# Fitting a minibinder to a mycobacterial tRNA deaminase

How can a small helical protein grip a surface made largely of short side chains and backbone, with charged residues around it? That is the problem at this site on tRNA-specific adenosine deaminase from Mycobacteriaceae. All structures and binding effects here are predictions, and none is an experimental measurement.

Target sequence: MPSPPRPVTSVADMLDVAYAEARKGLSEGGIPIGAALFSAGGTLLGSGHNRRVQDDDPSVHAETDAFRNAGRQRDYRSTVMVTTLSPCWYCSGLVRQFNIGAVIVGESRTFTGGHEWLAEHGVEVTVLDDDRCVSMMTEFIDAEPDLWNEDIGR

Starting binder, 65 residues: NKIIKGMSVDDKLHRIYLYKNLGFDYEKIVKYLSLKQLDEAAKKFKDDEDVQQGVKIAREYIANN

A model of the two together, with the target as the first chain:
């Protein structure tokens, strides 16, 4: 008898992709926030990281970078956005606008954006409280507080 | 849940597929679908592979519960 299909991607493996993007952004001198968009089947559609510094463009958040790098999808309803940090208000709006079905959040301790609003409006939200994501962002904020404050309009 | 109940059948099926694969609670959505709706959706959305997966998952859940 044939075996059932293996799960294509675990939530932890999806976060690892976003985390690797965040670390790449950090190595480039940027803010260490990473994201990835996956299909329900476990296919990585696109990944990215905050590019405020790298592209001199504050509108390029990890989520928007991952979304654009996925290219044009005809349907986002069976996709999940994975991000190392709670999505800000306009990235939460991106999730809602395109009916992305779920959001996996690495941590929301260093910044809390719109993930509760997403949950209230039918998006499945999981906050992993991942120690690596928390430590990476905490260390960055301690080292570069002005850069971080600039990115959150403070 | 008013938000789930108000989703179209194909939206529900997309969410069922996604949630099942990610280990989230898809059962809460299946409760709002009948076998008749699943049969109709399978025919109407024959070219939507995600809907077809959602139909398969929902049918299996109903058969086992």
């Amino acid at each position: 008898m044939p075996s059932p299909p293996r799960p294509v991607t675990s939530v932890a493996d999806m976060l690892d992709v976003a985390y690797a993007e965040a670390r790449k952004g950090l190595s480039e001198g940027g803010i260490p926030i990473g994201a990835a968009l996956f299909s329900a089947g476990g296919t990585l559609l696109g990944s990215g990281h905050n590019r405020r510094v790298q592209d001199d463009d504050p509108s390029v958040h990890a989520e928007t970078d991952a979304f654009r790098n996925a290219g044009r999808q005809r349907d986002y309803r069976s996709t999940v956005m994975v991000t190392t940090l709670s999505p800000c208000w306009y990235c939460s709006g991106l999730v809602r606008q395109f009916n992305i079905g779920a959001v996996i959040v690495g941590e929301s301790r260093t910044f809390t954006g719109g993930h509760e609003w997403l949950a209230e409006h039918g998006v499945e939200v999981t906050v992993l409280d991942d120690d690596r994501c928390v430590s990476m962002m905490t260390e960055f904020i301690d080292a570069e507080p002005d850069l971080w404050n600039e990115d959150i309009g403070r | 849940n008013k938000i789930i109940k108000g989703m179209s059948v194909d939206d529900k099926l997309h969410r069922i597929y996604l949630y099942k694969n990610l280990g989230f609670d898809y059962e809460k959505i299946v409760k709002y679908l009948s076998l008749k709706q699943l049969d109709e959706a399978a025919k109407k959305f024959k070219d939507d592979e995600d809907v077809q997966q959602g139909v398969k998952i929902a049918r299996e859940y109903i058969a086992n519960n």

The binder's second helix lies across target residues A40, S78 and G101, with salt bridges to target R77 at one end. Replacements always refer to the binder. Each variant is built on and compared with the baseline, the best design so far.

## 1. Y17W+N21S

Computed for Y17W+N21S: tighter binding to the target. In the second helix, Y17 touches target A40, while the broader W17 also covers G41. The shorter S21 stays against A40 but moves this position's hydrogen bond from the backbone of A40 to that of G41. A flat ring and a small hydroxyl plausibly suit this exposed loop, though their contributions cannot be separated. Both enter the baseline.

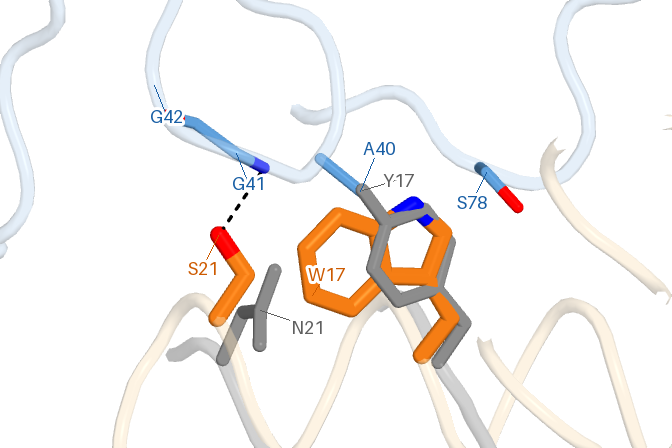
Y17W+N21S beside target A40 and G41, with old side chains gray, new ones orange and target residues blue. Here and below, any dashes link polar atoms that lie close in one sampled model; a bond that most other predictions lack is treated as absent in the text.

## 2. D10W+L18V

In the D10W+L18V variant, predicted recognition of the target is far poorer than in the baseline. Binder D10 normally pairs with target R77, and L18 nestles among target A40, S78, T79 and G101. Tryptophan removes the charge and valine shortens the reach. The variant cannot be placed reliably, and either replacement could be responsible.

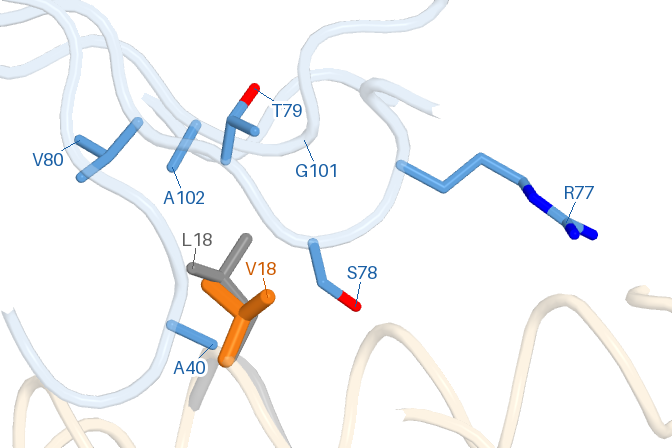
L18V laid onto the baseline pose, near target A40, S78, T79 and G101.

## 3. W17H

W17H is predicted to impair binding severely. The smaller, more polar ring keeps target A40 but loses G41, and the hydrogen bond from binder S21 slips back to A40. This suggests that tryptophan's breadth matters for covering the loop.

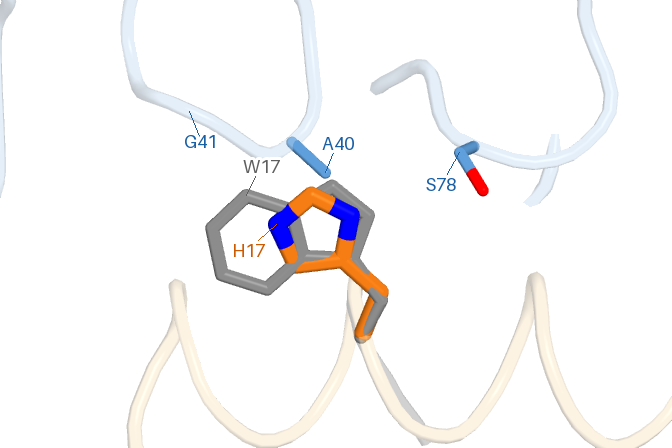
W17H beside target A40, G41 and S78.

## 4. D10E+R15F

In the D10E+R15F variant, the modelled bond with the target is much weaker than in the baseline. Binder E10 only grazes target R77, losing the salt bridge. Also in the second helix, F15 still rests against target G101, but its ring cannot supply arginine's hydrogen bond to the G122 backbone. Either loss may contribute.

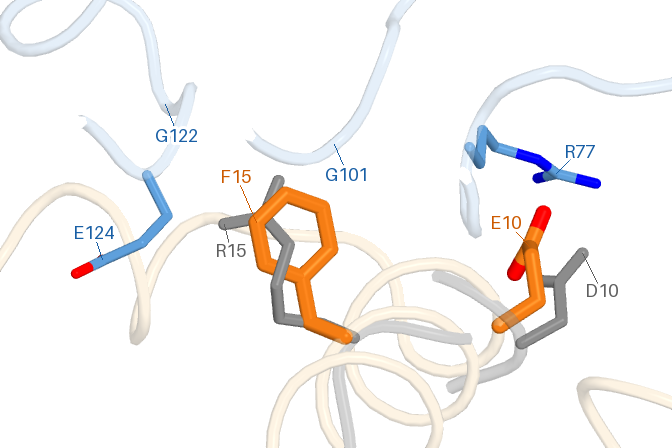
D10E+R15F with target R77, G101 and G122.

## 5. D11G+S21Q

With D11G+S21Q, the binder is predicted to underperform the baseline by a wide margin. G11 gives up the salt bridge from binder D11 to target R77, and the longer Q21 bonds to the backbone of target A40 instead of G41. Glycine may also loosen the helix, but neither effect is isolated.

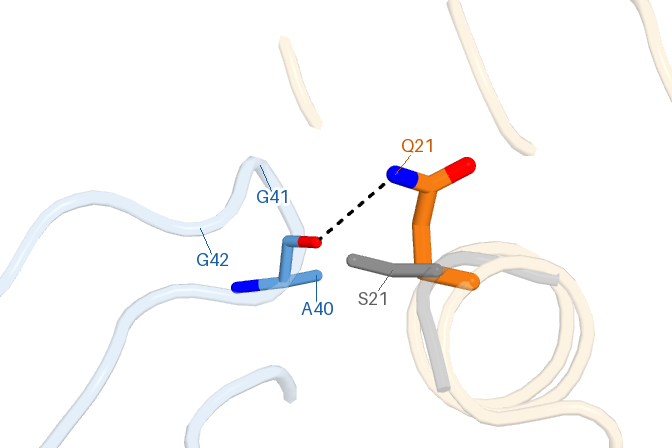
S21Q beside target A40, G41 and G42.

## 6. R15E

Computed for R15E: much weaker binding to the target. No dependable arrangement of the complex emerges. Binder R15 normally lies against target G101 and donates a hydrogen bond to the G122 backbone. Glutamate cannot act as that donor, and its charge may be unwelcome near target E124.

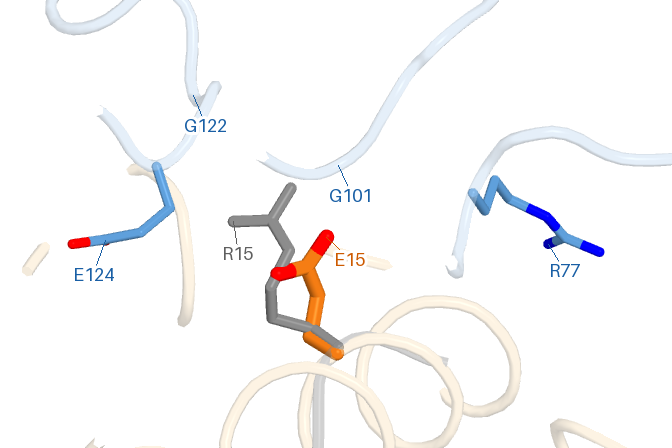
R15E laid onto the baseline pose, near target G101, G122 and E124.

## 7. D10E+D11F

In the D10E+D11F variant, predicted recognition of the target roughly equals that of the baseline. Binder E10 keeps the salt bridge to target R77, while F11 trades its own for contact with R77 and N99. Ring packing may compensate for the lost charge pair. The tolerance of E10 here also points to R15F as the likelier burden in variant 4. The baseline stays.

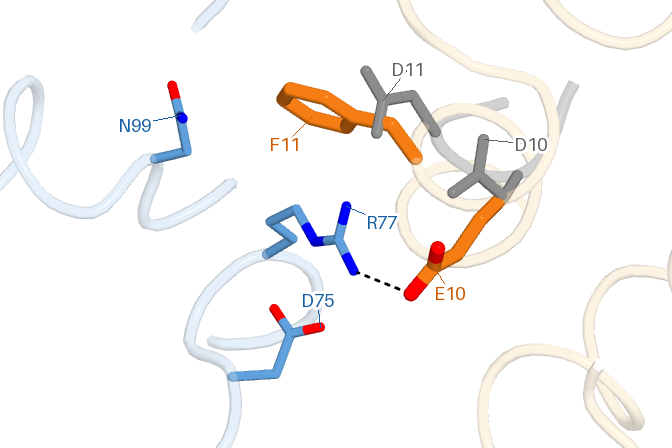
D10E+D11F with target D75, R77 and N99.

## 8. I3G+W17M

I3G+W17M is expected to impair binding greatly. Glycine removes the first-helix side chain that touches target G122, and flexible methionine replaces the ring over target A40 and G41. The variant's position is too uncertain to show which loss matters more.

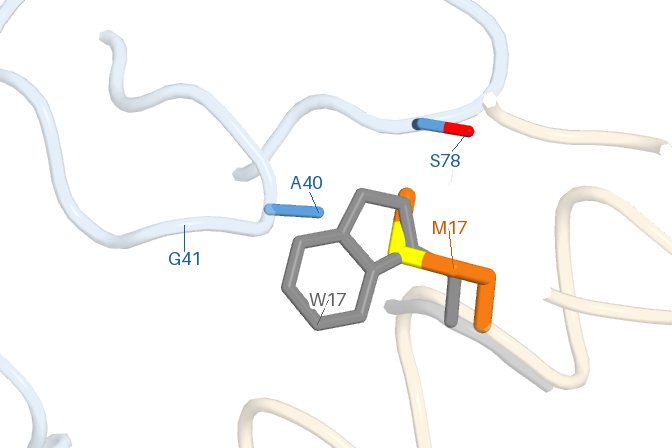
W17M near target A40, G41 and S78.

## 9. S34D

In the S34D variant, the modelled bond with the target is about as strong as in the baseline. Neither residue in this binder loop makes lasting contact with the target, so the added charge apparently has nothing to act on. It is not kept.

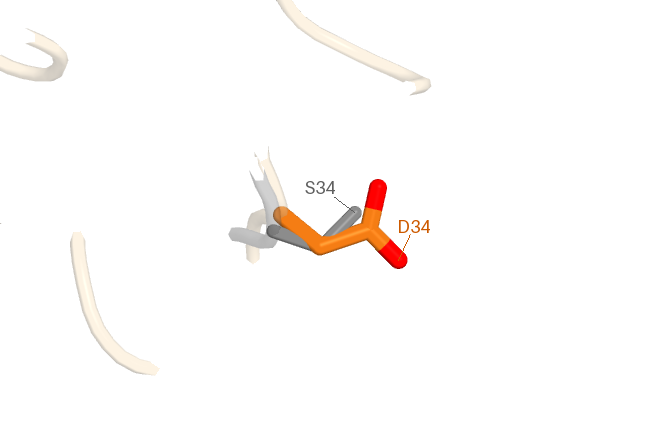
S34D, with no target residue close enough to draw.

## 10. F24V+D50Y

With F24V+D50Y, the binder is expected to fall far short of the baseline. In the loop after the second helix, F24 spans target V11 and E124, whereas V24 reaches only E124. In the fifth helix, Y50 leaves target S78 and merely brushes V8, T9 and G41. The binder sits differently, perhaps through lost hydrophobic contact, added bulk or both.

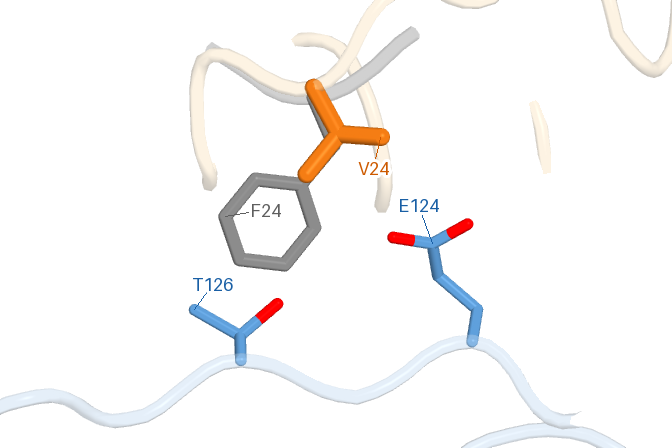
F24V near target E124 and T126, with the old binder laid onto the new pose.

## 11. R15Y+S21I

Computed for R15Y+S21I: far weaker binding to the target. Tyrosine lacks the charge and flexible reach of the arginine that bonds to target G122, and isoleucine has no hydroxyl for target G41. The binder finds no convincing placement. This fits a preference for R15, although S21I may share the blame.

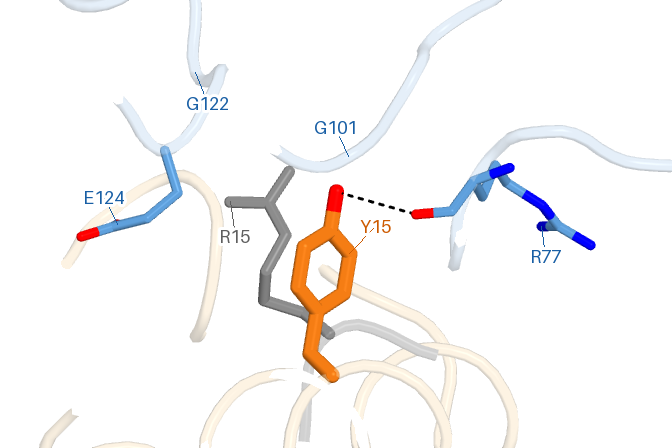
R15Y near target G101, G122 and E124.

## 12. Y19T

In the Y19T variant, predicted recognition of the target improves over the baseline. Binder Y19, in the second helix, lies against target E124 and hydrogen-bonds to it, while T19 hardly reaches it. However, binder L18 gains target A102, and binder F24 shifts from E124 to I104 and T126. Removing the ring seems to let these hydrophobic neighbors settle onto the target's strands, outweighing the lost bond. Y19T joins the baseline.

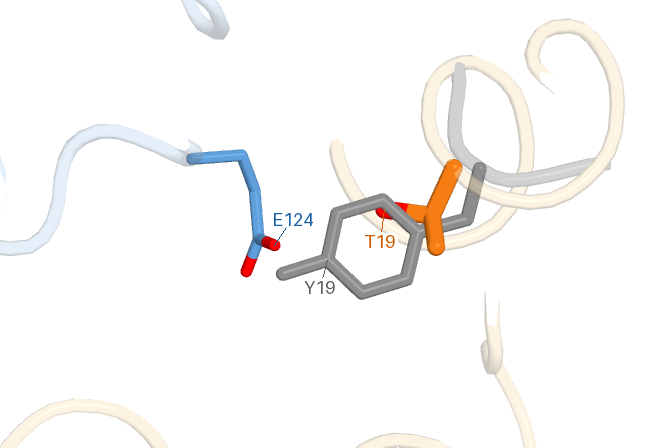
Y19T beside target E124.

## 13. N65Q

N65Q is predicted to make little difference to binding. The binder's terminal residue has no steady contact with the target in either form. Binder L18 picks up target V80, with no evident benefit or link to the replacement. The baseline stays.

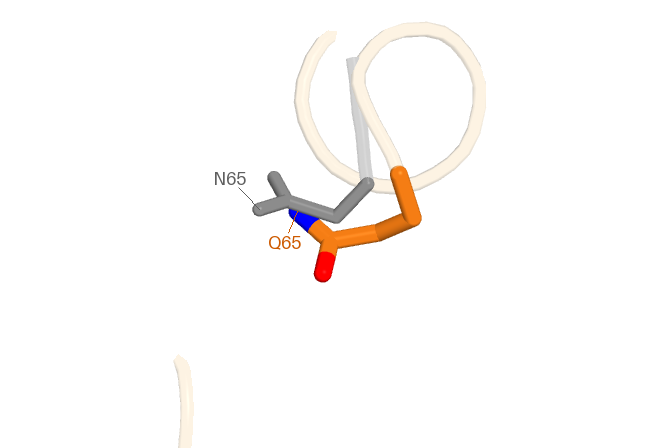
N65Q, with no target residue within drawing range.

## 14. L18R+D48L

In the L18R+D48L variant, the modelled bond with the target is far weaker than in the baseline. Arginine brings a long, charged side chain to the uncharged patch that L18 fills between target A40 and A102. In a binder loop, L48 removes possible repulsion from target D75 but also a salt bridge to R77. With no trustworthy pose, the cause stays unresolved.

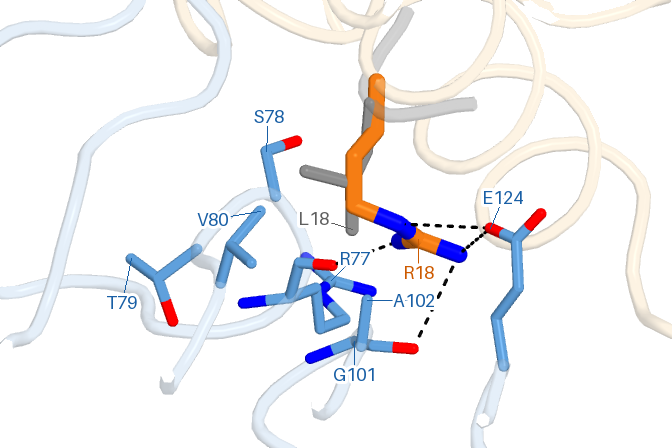
L18R among target S78, T79, V80, G101 and A102.

## 15. G6N+Y26F

With G6N+Y26F, the binder is predicted to perform much like the baseline. Position 6 in its first helix and position 26 in a loop make no persistent target contact before or after, consistent with the flat result. The pair is set aside.

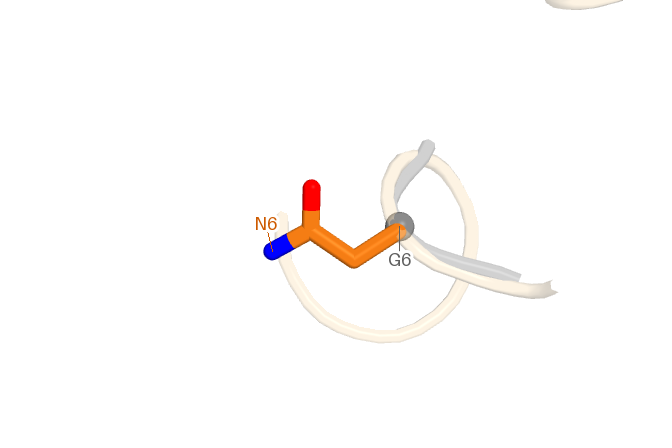
G6N, with no target residue near enough to show.

## 16. D10E

Computed for D10E: essentially unaltered binding to the target. The longer acid keeps the salt bridge and also lies against target R77, while binder D48 loses its bridge to that arginine. Either acid seems to serve, and D10 remains.

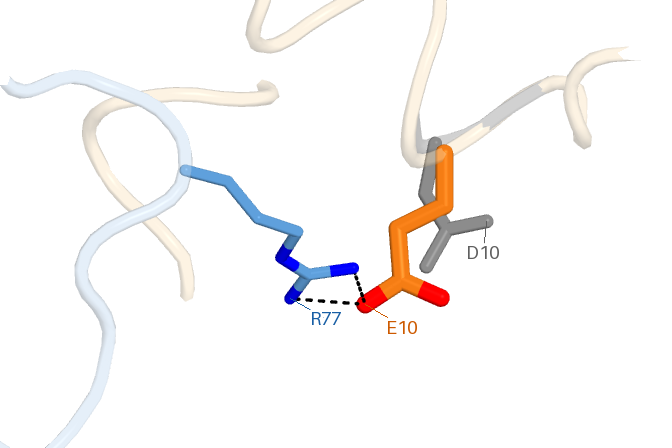
D10E beside target R77.

## 17. W17I

In the W17I variant, predicted recognition of the target is far poorer than in the baseline. Isoleucine touches target A40 and S78 but leaves G41, and binder F24 loses target V11. As with histidine, the smaller side chain uncovers G41, so hydrophobicity alone appears insufficient.

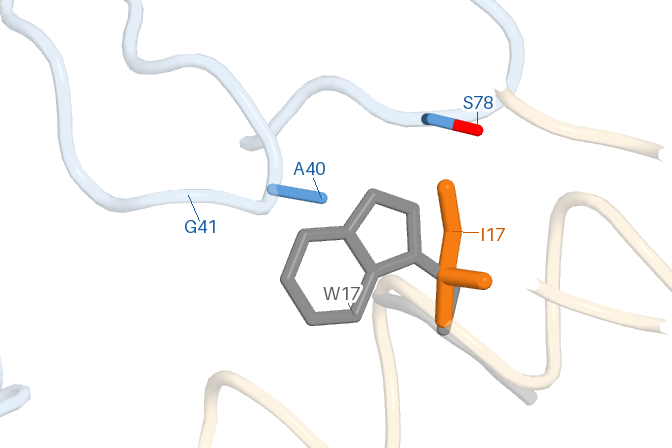
W17I beside target A40, G41 and S78.

## 18. G6N+I29Y

G6N+I29Y is predicted to improve binding. Binder N6 still has no steady target contact. In the third helix, where I29 has none either, Y29 lies against target E124 and hydrogen-bonds to it, as suits a hydroxyl facing a carboxylate. Binder R15 also gains a bond to the target G101 backbone. Since G6N changes little alongside Y26F, I29Y is the likelier cause, though it is never tested alone. Both are kept.

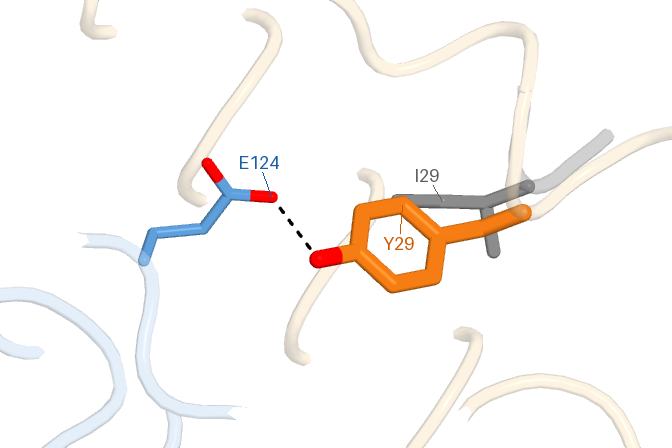
I29Y beside target E124.

## What this target wants

The best design carries G6N+Y17W+Y19T+N21S+I29Y. It is predicted to bind far better than the start, with a confidently modelled interface.

Final sequence: NKIIKNMSVDDKLHRIWLTKSLGFDYEKYVKYLSLKQLDEAAKKFKDDEDVQQGVKIAREYIANN

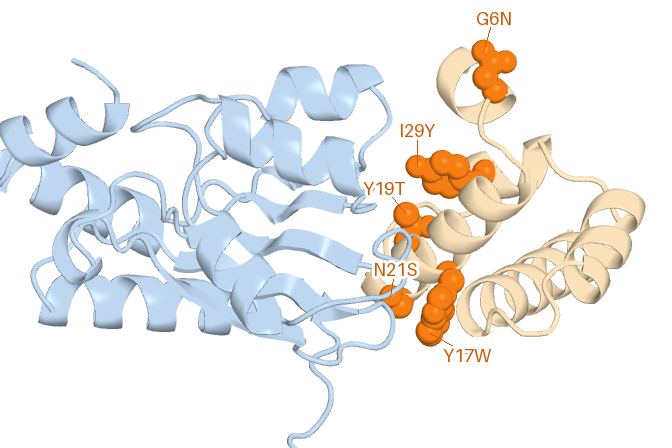
The final complex, with the target pale blue, the binder pale orange and side chains that differ from the start as orange spheres.

The predictions favor an interface carried by the binder's second helix. They favor broad tryptophan at 17 over target A40 and G41, small polar serine at 21 beside it, and arginine at 15 bonding to the backbone of target G101 and G122. Leucine at 18 fits the uncharged center, though it is only ever replaced alongside another residue. Facing target R77, either acid serves at binder position 10, and phenylalanine at 11 is tolerated together with E10. Binder H14 and L22, never varied, engage target R77 and S78, and M14 and V80, respectively.

Near target E124, the predictions favor compact threonine at binder position 19, phenylalanine at 24 reaching target V11 and T126, and tyrosine approaching the acid from 29. They argue against smaller side chains at 17 and an acid at 15. Less certainly, because the evidence comes from pairs, they discourage aromatics at 15, shortening or charging 18, enlarging 21, shrinking 24 and glycine at 3 or 11.